Mutating a minibinder against D,D-heptose 1,7-bisphosphate phosphatase

The site on D,D-heptose 1,7-bisphosphate phosphatase posed an awkward chemical problem. Much of it was loop, with hydrophobic side chains scattered among glycines, histidines and lysines, so a partner had to cover greasy surface without stranding polar groups. The starting binder was a 64-residue protein with a β-sheet and a helix. All structures and changes in binding described here came from computation, not experiment.

Target sequence: MRKAVFLDRDGVINENVDDLISPDQFRMFPEAPKAILSLHEAGYLIIVVTNQPSIAKGFCTMDDIKRIHKKMEKELLREGARVDAIYVCPHHPEKGHSGEIKELKIDCDCRKPKPGLLLGAMREHDIDPKKSYMVGDSLSDIAAGKEAGCVTILLKKGGGAKTVHKKMTIHMPDFTVHDLTEAASVILKKSS

Starting binder: MTRYYHRRLSVAGRRAPVDVEVTPIDPGAPNPRQRLRLRVRYDGRVQDFTESAENMQAVEDFIN

Predicted complex (target, then binder):
């Protein structure tokens, strides 16, 4: 079975924006490419798991999200880094947004804090959760990682863009660090 | 203004008594969503989370 580092996108790889719907709004943290490269060189699959409720709210399309991810991948590649897969949840359970996409306004199984994106990736890539990490900046990331059986790392640098939801289970992270550089150091030290 | 909650919340898969301290972050900043420090005290541990809310009702819905 493989080992992986699951990464939230917003607040982990790039700066938080309330509704990041265009490549022009995407600003990668300068430390992210080097941190991702070091993890990949240590034999970890690098898998992005991201909630993108802006799709369900009607603010953007999946094609807009794909354009953002193409920019992200291009910027990583310039520094020799890459991600192995990107998993997106387009759903939002709360109704009432003007212009919303009603078919996506559901209580799905994939939206963090539920572990569905992580579990799906684990099946597709033969990943052992006990050898794997979830790195995020919010309650929902820690909960999803814990429920998937990963070691959890909370980043403080990116925080503040994720909206609380009434059914979330609180999970205490295994590690709390400032940024992705420190997260990579924790992961690499523990695996050595 | 810091608000204190003593509630039974789901923590680590079990509902338990939890102390939650909610403190607005930068309340004067031009921000479309209110940013919050959530300080959770549970089982002798203290953990801070940084989250956001559309309004205080969303916070109360989460806590209650």

In the starting model, the binder's fourth strand ran past the target's M172, P173, L139 and G159–V164 loop, while F62 on the binder's helix lay against the target's L139, V164, H165, M168 and I170. This design was the first running best. All mutations below are in the binder.

Trial 1 introduced R45Y/E51S/A53L, and predicted binding was greatly reduced. R45 had rested on the target's M172 and hydrogen-bonded to the P173 backbone; E51 had touched S138, L139 and V164 and bonded to the L139 backbone. A53 was marginal. Serine was probably too short to replace E51, but the variant had no reliable pose in which to check.

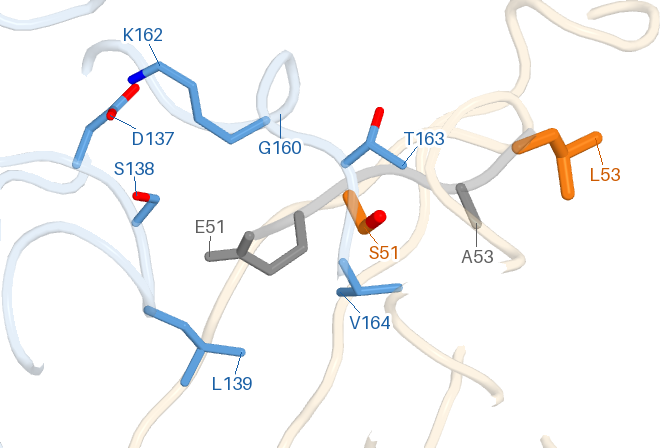
E51S and A53L overlaid on the earlier pose near the target's S138, L139 and V164, with old side chains gray, new ones orange and target residues blue. These views use one predicted model apiece and draw its polar contacts as dashes; some don't hold up in repeat predictions, and the text doesn't count them.

In trial 2, L9F/Q47R/T50S gave a large predicted loss. Q47 had lain over the target's M172 and P173, hydrogen-bonding to T176, while T50 met G159 and L9 grazed I170. The mutations added bulk and charge and removed a methyl group. With the variant's placement uncertain, none could be singled out.

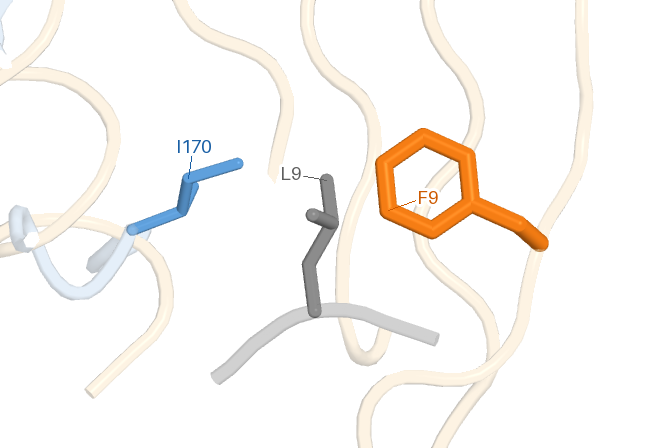
L9F overlaid on the earlier pose beside the target's I170.

Trial 3, R35I/V40R/Q47R, was computed to be strongly unfavorable. R35 had only brushed the target's G159 and G160, but V40, on the third strand, had sat against I170. No dependable complex emerged, plausibly because two long, charged arginines suited the hydrophobic I170–P173 stretch poorly.

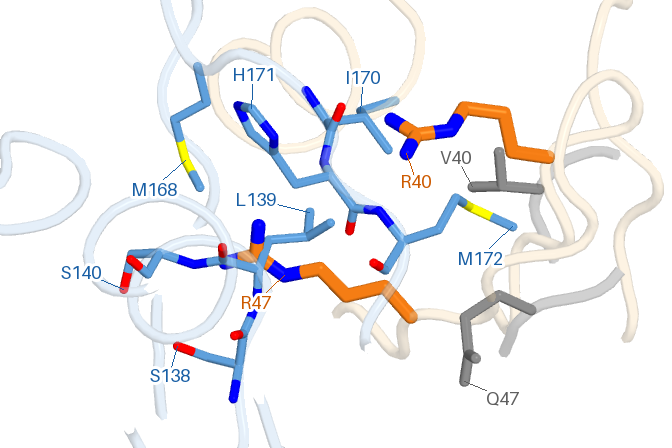
Q47R and V40R overlaid on the earlier pose near the target's L139, I170 and M172.

With L38K/D48P/E54Q in trial 4, predicted binding fell sharply, and the binder found no convincing position. All three original residues had touched the target only lightly, so lost contacts explained little. Lysine may have brought charge too near the target's L139 and V164, and proline, lacking a backbone NH, may have disturbed the binder's fourth strand.

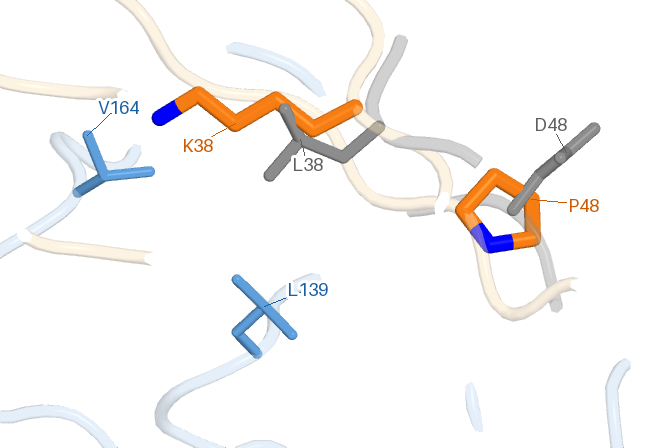
D48P and L38K overlaid on the earlier pose, with the target's L139 and V164.

Trial 5 made Y4R/A12D/S52Q and produced a large predicted gain. A12, in a binder loop, had offered only a backbone hydrogen bond to the target's I170. D12 kept it, settled against H171 and M172, and added a hydrogen bond to the M172 backbone. Neighboring V11 also reached M172, although F62 lost I170. Q52 gave up serine's side-chain bonds to the target's A161 and K162 but preserved the backbone pairing with K162 and V164. Position 4 made no lasting contact either way. D12 looked the likeliest contributor, though it was not tested alone. All three mutations passed into the running best.

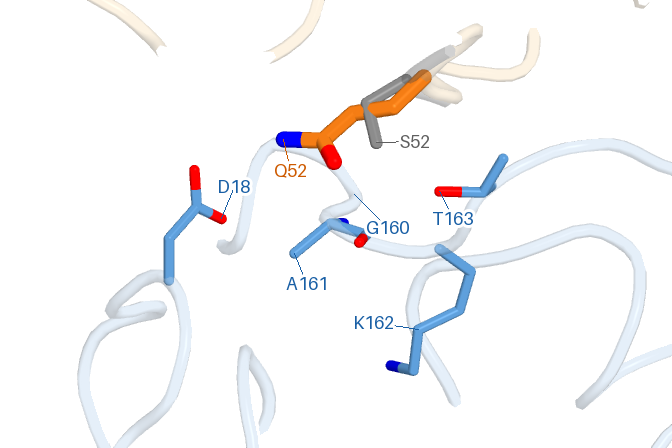
S52Q beside the target's A161, K162 and T163.

Trial 6, P32K/Y42Q/Q47K, brought a steep predicted loss. P32 had made no persistent contact, and Y42 had skimmed the target's M172. Lysine at 47, like arginine before it, put a positive charge where a neutral amide had met M172, P173 and T176. That was a possible cause, but the modelled pose was too uncertain to confirm it.

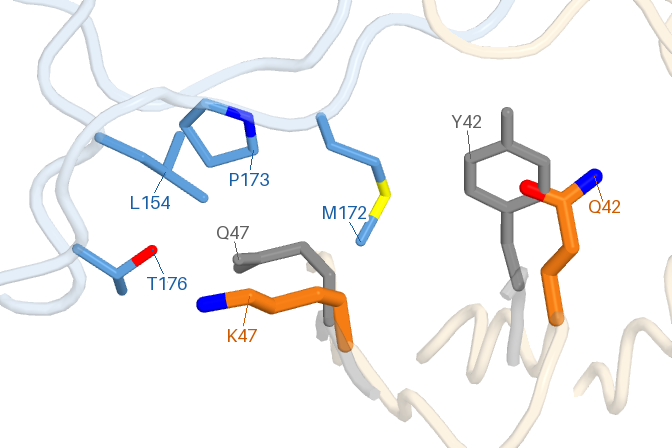
Q47K and Y42Q near the target's M172, P173 and T176.

Predicted binding was reduced by Q47A/E51A/F62L in trial 7. A47 still touched the target's M172 and P173 but could not hydrogen-bond to T176. A51 lost the bond to the L139 backbone and most of its packing. L62 held V164 and M168 and gained I170, but released L139 and H165. Elsewhere, the binder's V11 left I170 and M172, and its R33 lost a salt bridge to the target's D18. A few new contacts, including V40 against M172, apparently did not repay these losses.

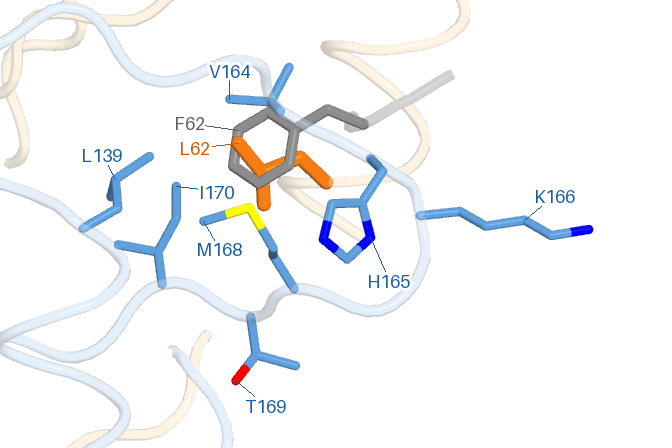
F62L among the target's L139, V164, H165, M168 and I170.

Trial 8 tested L9M/A53K/F62V, which was computed to be highly unfavorable and yielded no trustworthy pose. L9 and A53 had been peripheral, whereas F62 had spanned the target's L139, V164, H165 and M168. A short, branched valine probably could not cover what the ring had.

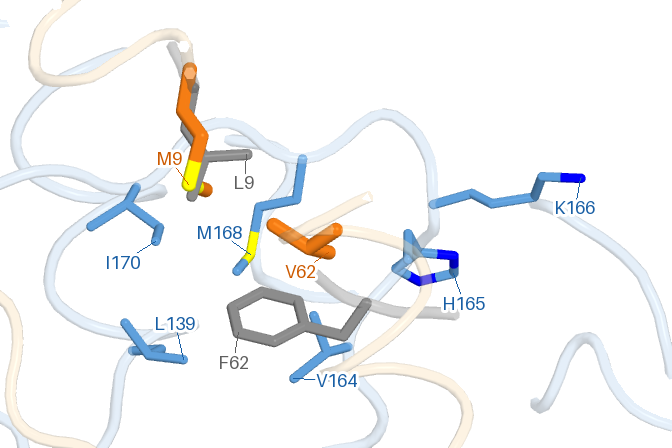
F62V and L9M near the target's V164, M168 and I170.

In trial 9, S10V/Y42L/D48W greatly improved predicted binding. V10, like the serine, scarcely met the target. L42 lay against the target's M172, which tyrosine had only skimmed. Where D48 had grazed L154, W48 was joined to K156 by a hydrogen bond involving backbone. The binder's L9 now rested on I170 and L38 on L139, while V40 shifted from I170 to M172. Its R35 lost a hydrogen bond to the G159 backbone, but R33 was no longer close to the target's like-charged K57. The pattern suggested a better-seated sheet, without showing which mutation was responsible. This variant became the running best.

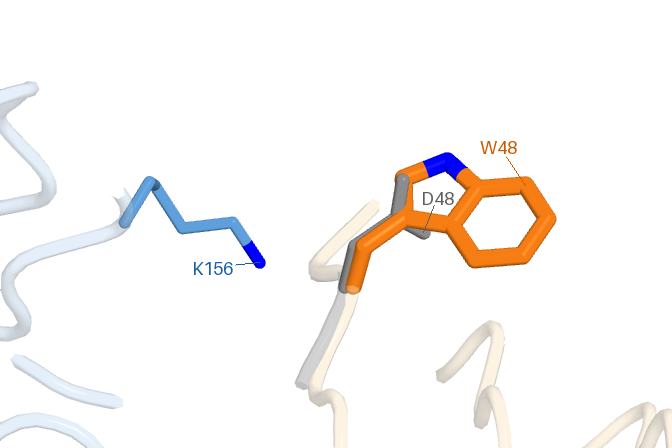
D48W beside the target's K156.

Trial 10 applied D12Y/V18M/F62V, for a large predicted loss and an unresolved pose. D12 had been hydrogen-bonding to the target's H171 and the M172 backbone, a job for which tyrosine was probably too bulky. V18 had been marginal, but F62V also shrank the side chain now covering the target's V164, M168 and I170.

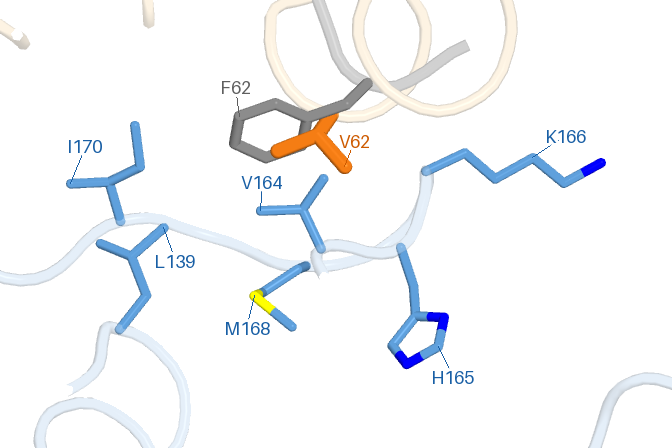
F62V overlaid on the earlier pose near the target's V164, M168 and I170.

D12S/R33D/V40N, in trial 11, likewise left predicted binding much reduced, with no firm placement. Serine removed the carboxylate beside the target's H171, R33D turned the salt bridge with the target's D18 into a potential repulsion, and asparagine put a polar amide where valine had met M172. Any of these could have mattered.

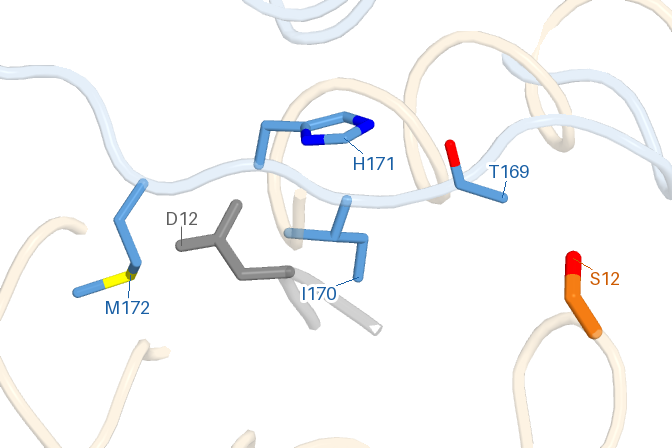
D12S overlaid on the earlier pose beside the target's I170, H171 and M172.

Trial 12 combined D12V/F49Y/E54Y and was computed to be very unfavorable. Valine could not make D12's side-chain hydrogen bonds, and tyrosine at 54 could not keep the salt bridge that E54 by then formed with the target's K57. F49 had nestled among the target's L139, L154, I170 and P173, where an added hydroxyl might lack a partner. The variant's own contacts could not be established.

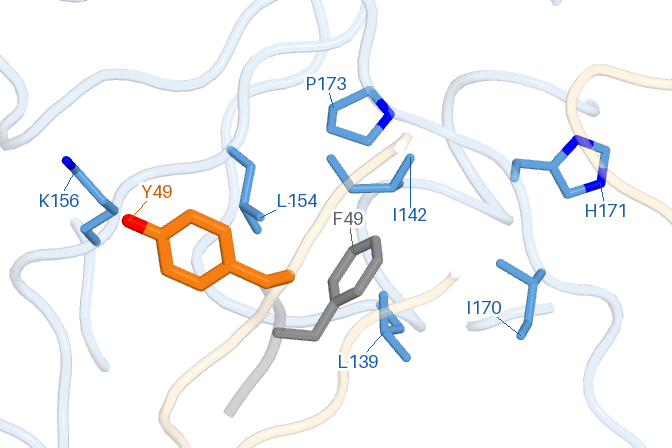
F49Y among the target's L139, L154, I170 and P173.

A large predicted loss followed L36A/E54S/F62V in trial 13. A36 lost leucine's light touch on the target's V164. S54 forfeited the K57 salt bridge and only brushed E94, while V62 kept V164 and M168 but not I170. The binder's L38, W48 and T50 also lost their contacts with L139, K156 and G160, respectively, suggesting that the smaller side chains had loosened the wider interface.

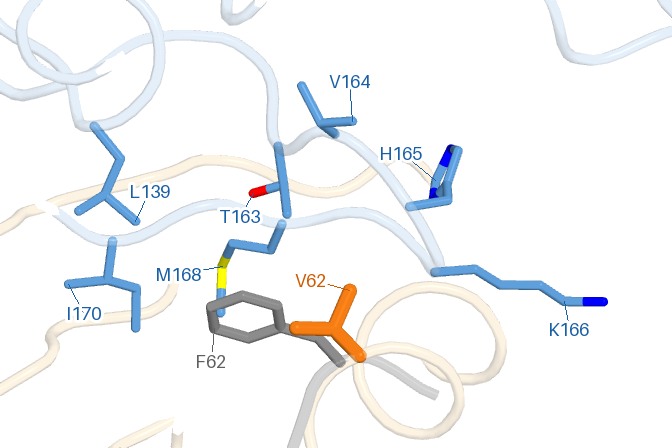
F62V beside the target's V164, M168 and I170.

In trial 14, D12V/E54F/F62L cut predicted binding severely and gave no credible pose. Two hydrophobic residues replaced the carboxylates that had engaged the target's H171 and K57. L62 had been compatible with a defined complex in trial 7, so the lost polar contacts seemed the likelier cause, although the background differed.

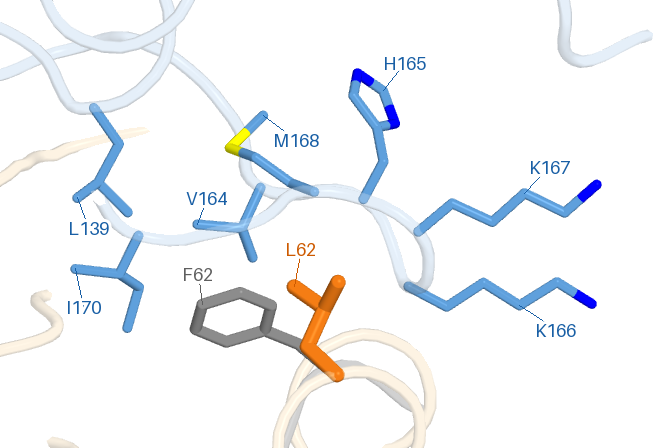
F62L overlaid on the earlier pose near the target's V164, M168 and I170.

Trial 15, Q47H/Q52T/E54D, was computed to be strongly unfavorable. H47 reproduced glutamine's contacts, including the hydrogen bond to the target's T176. T52 kept the backbone pairing and added bonds to the A161 and K162 backbones. D54, however, lost the K57 salt bridge and sat near the target's negatively charged E94, and the binder's T50 left G160. Repulsion at the shorter acid was the most plausible explanation.

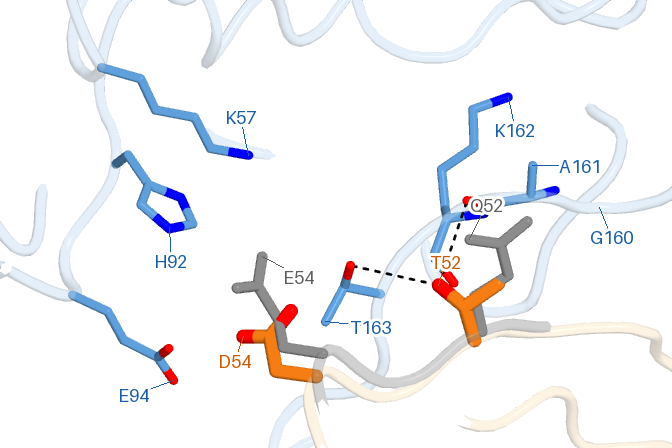
Q52T and E54D near the target's K57, E94, A161 and K162.

With L36I/Q52M/E54K in trial 16, predicted binding was essentially unchanged. I36 pressed more fully on the target's V164, and M52 added T163 while retaining the backbone pairing. K54 traded the salt bridge with K57 for one with E94. The binder's T50 gained a backbone bond to G160, but L38 lost L139 and W48 lost K156. These changes appeared to cancel, and the running best stood.

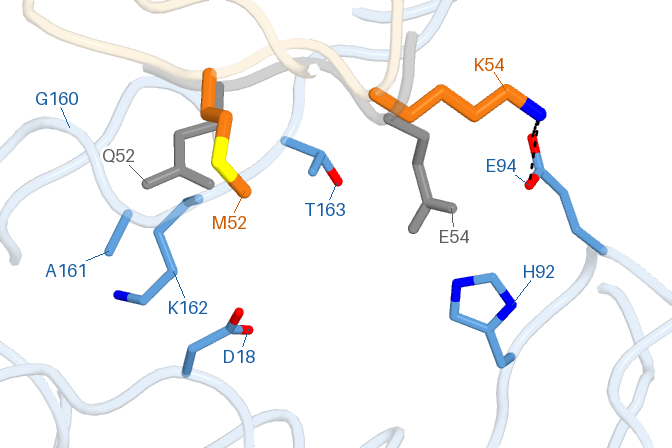
Q52M and E54K near the target's E94, A161, K162 and T163.

The best design overall was that of trial 9, carrying Y4R/S10V/A12D/Y42L/D48W/S52Q. Its interface was modelled with confidence, and its predicted binding was far better than that of the start.

Final binder: MTRRYHRRLVVDGRRAPVDVEVTPIDPGAPNPRQRLRLRVRLDGRVQWFTEQAENMQAVEDFIN

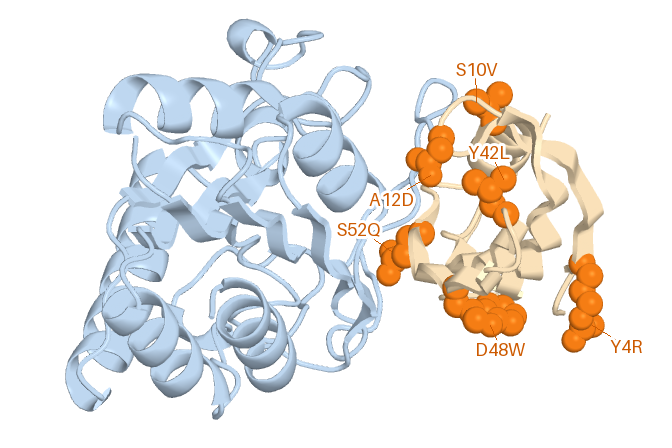
The final complex, with the target pale blue, the binder pale orange and side chains that differ from the start as orange spheres.

Because mutations always came in threes, each positional preference remained an inference. The predictions favored a hydrophobic face, made of the binder's L9, V11, L38, V40, L42, F49 and F62, over the target's L139, L154, V164, M168, I170, M172 and P173. Phenylalanine was best kept at 49 and 62; every variant with a smaller residue at 62 fared worse.

Around that face, the predictions favored well-placed polar groups on the binder: aspartate at 12 for the target's H171 and M172 backbone, arginines at 33 and 45 for D18 and the P173 backbone, glutamine at 47 for T176, and glutamate at 51 for the L139 backbone. Tryptophan at 48, beside the target's K156, belonged to a favorable set. Position 52 paired through its backbone with the target's K162 and V164 and accepted varied side chains. Position 54 seemed to need a long, charged residue, either glutamate for the target's K57 or lysine for E94. The changes to avoid were charged or polar residues at 38 and 40, positive charge at 47, proline in the fourth strand, a short acid at 54, and removal of the aspartate at 12.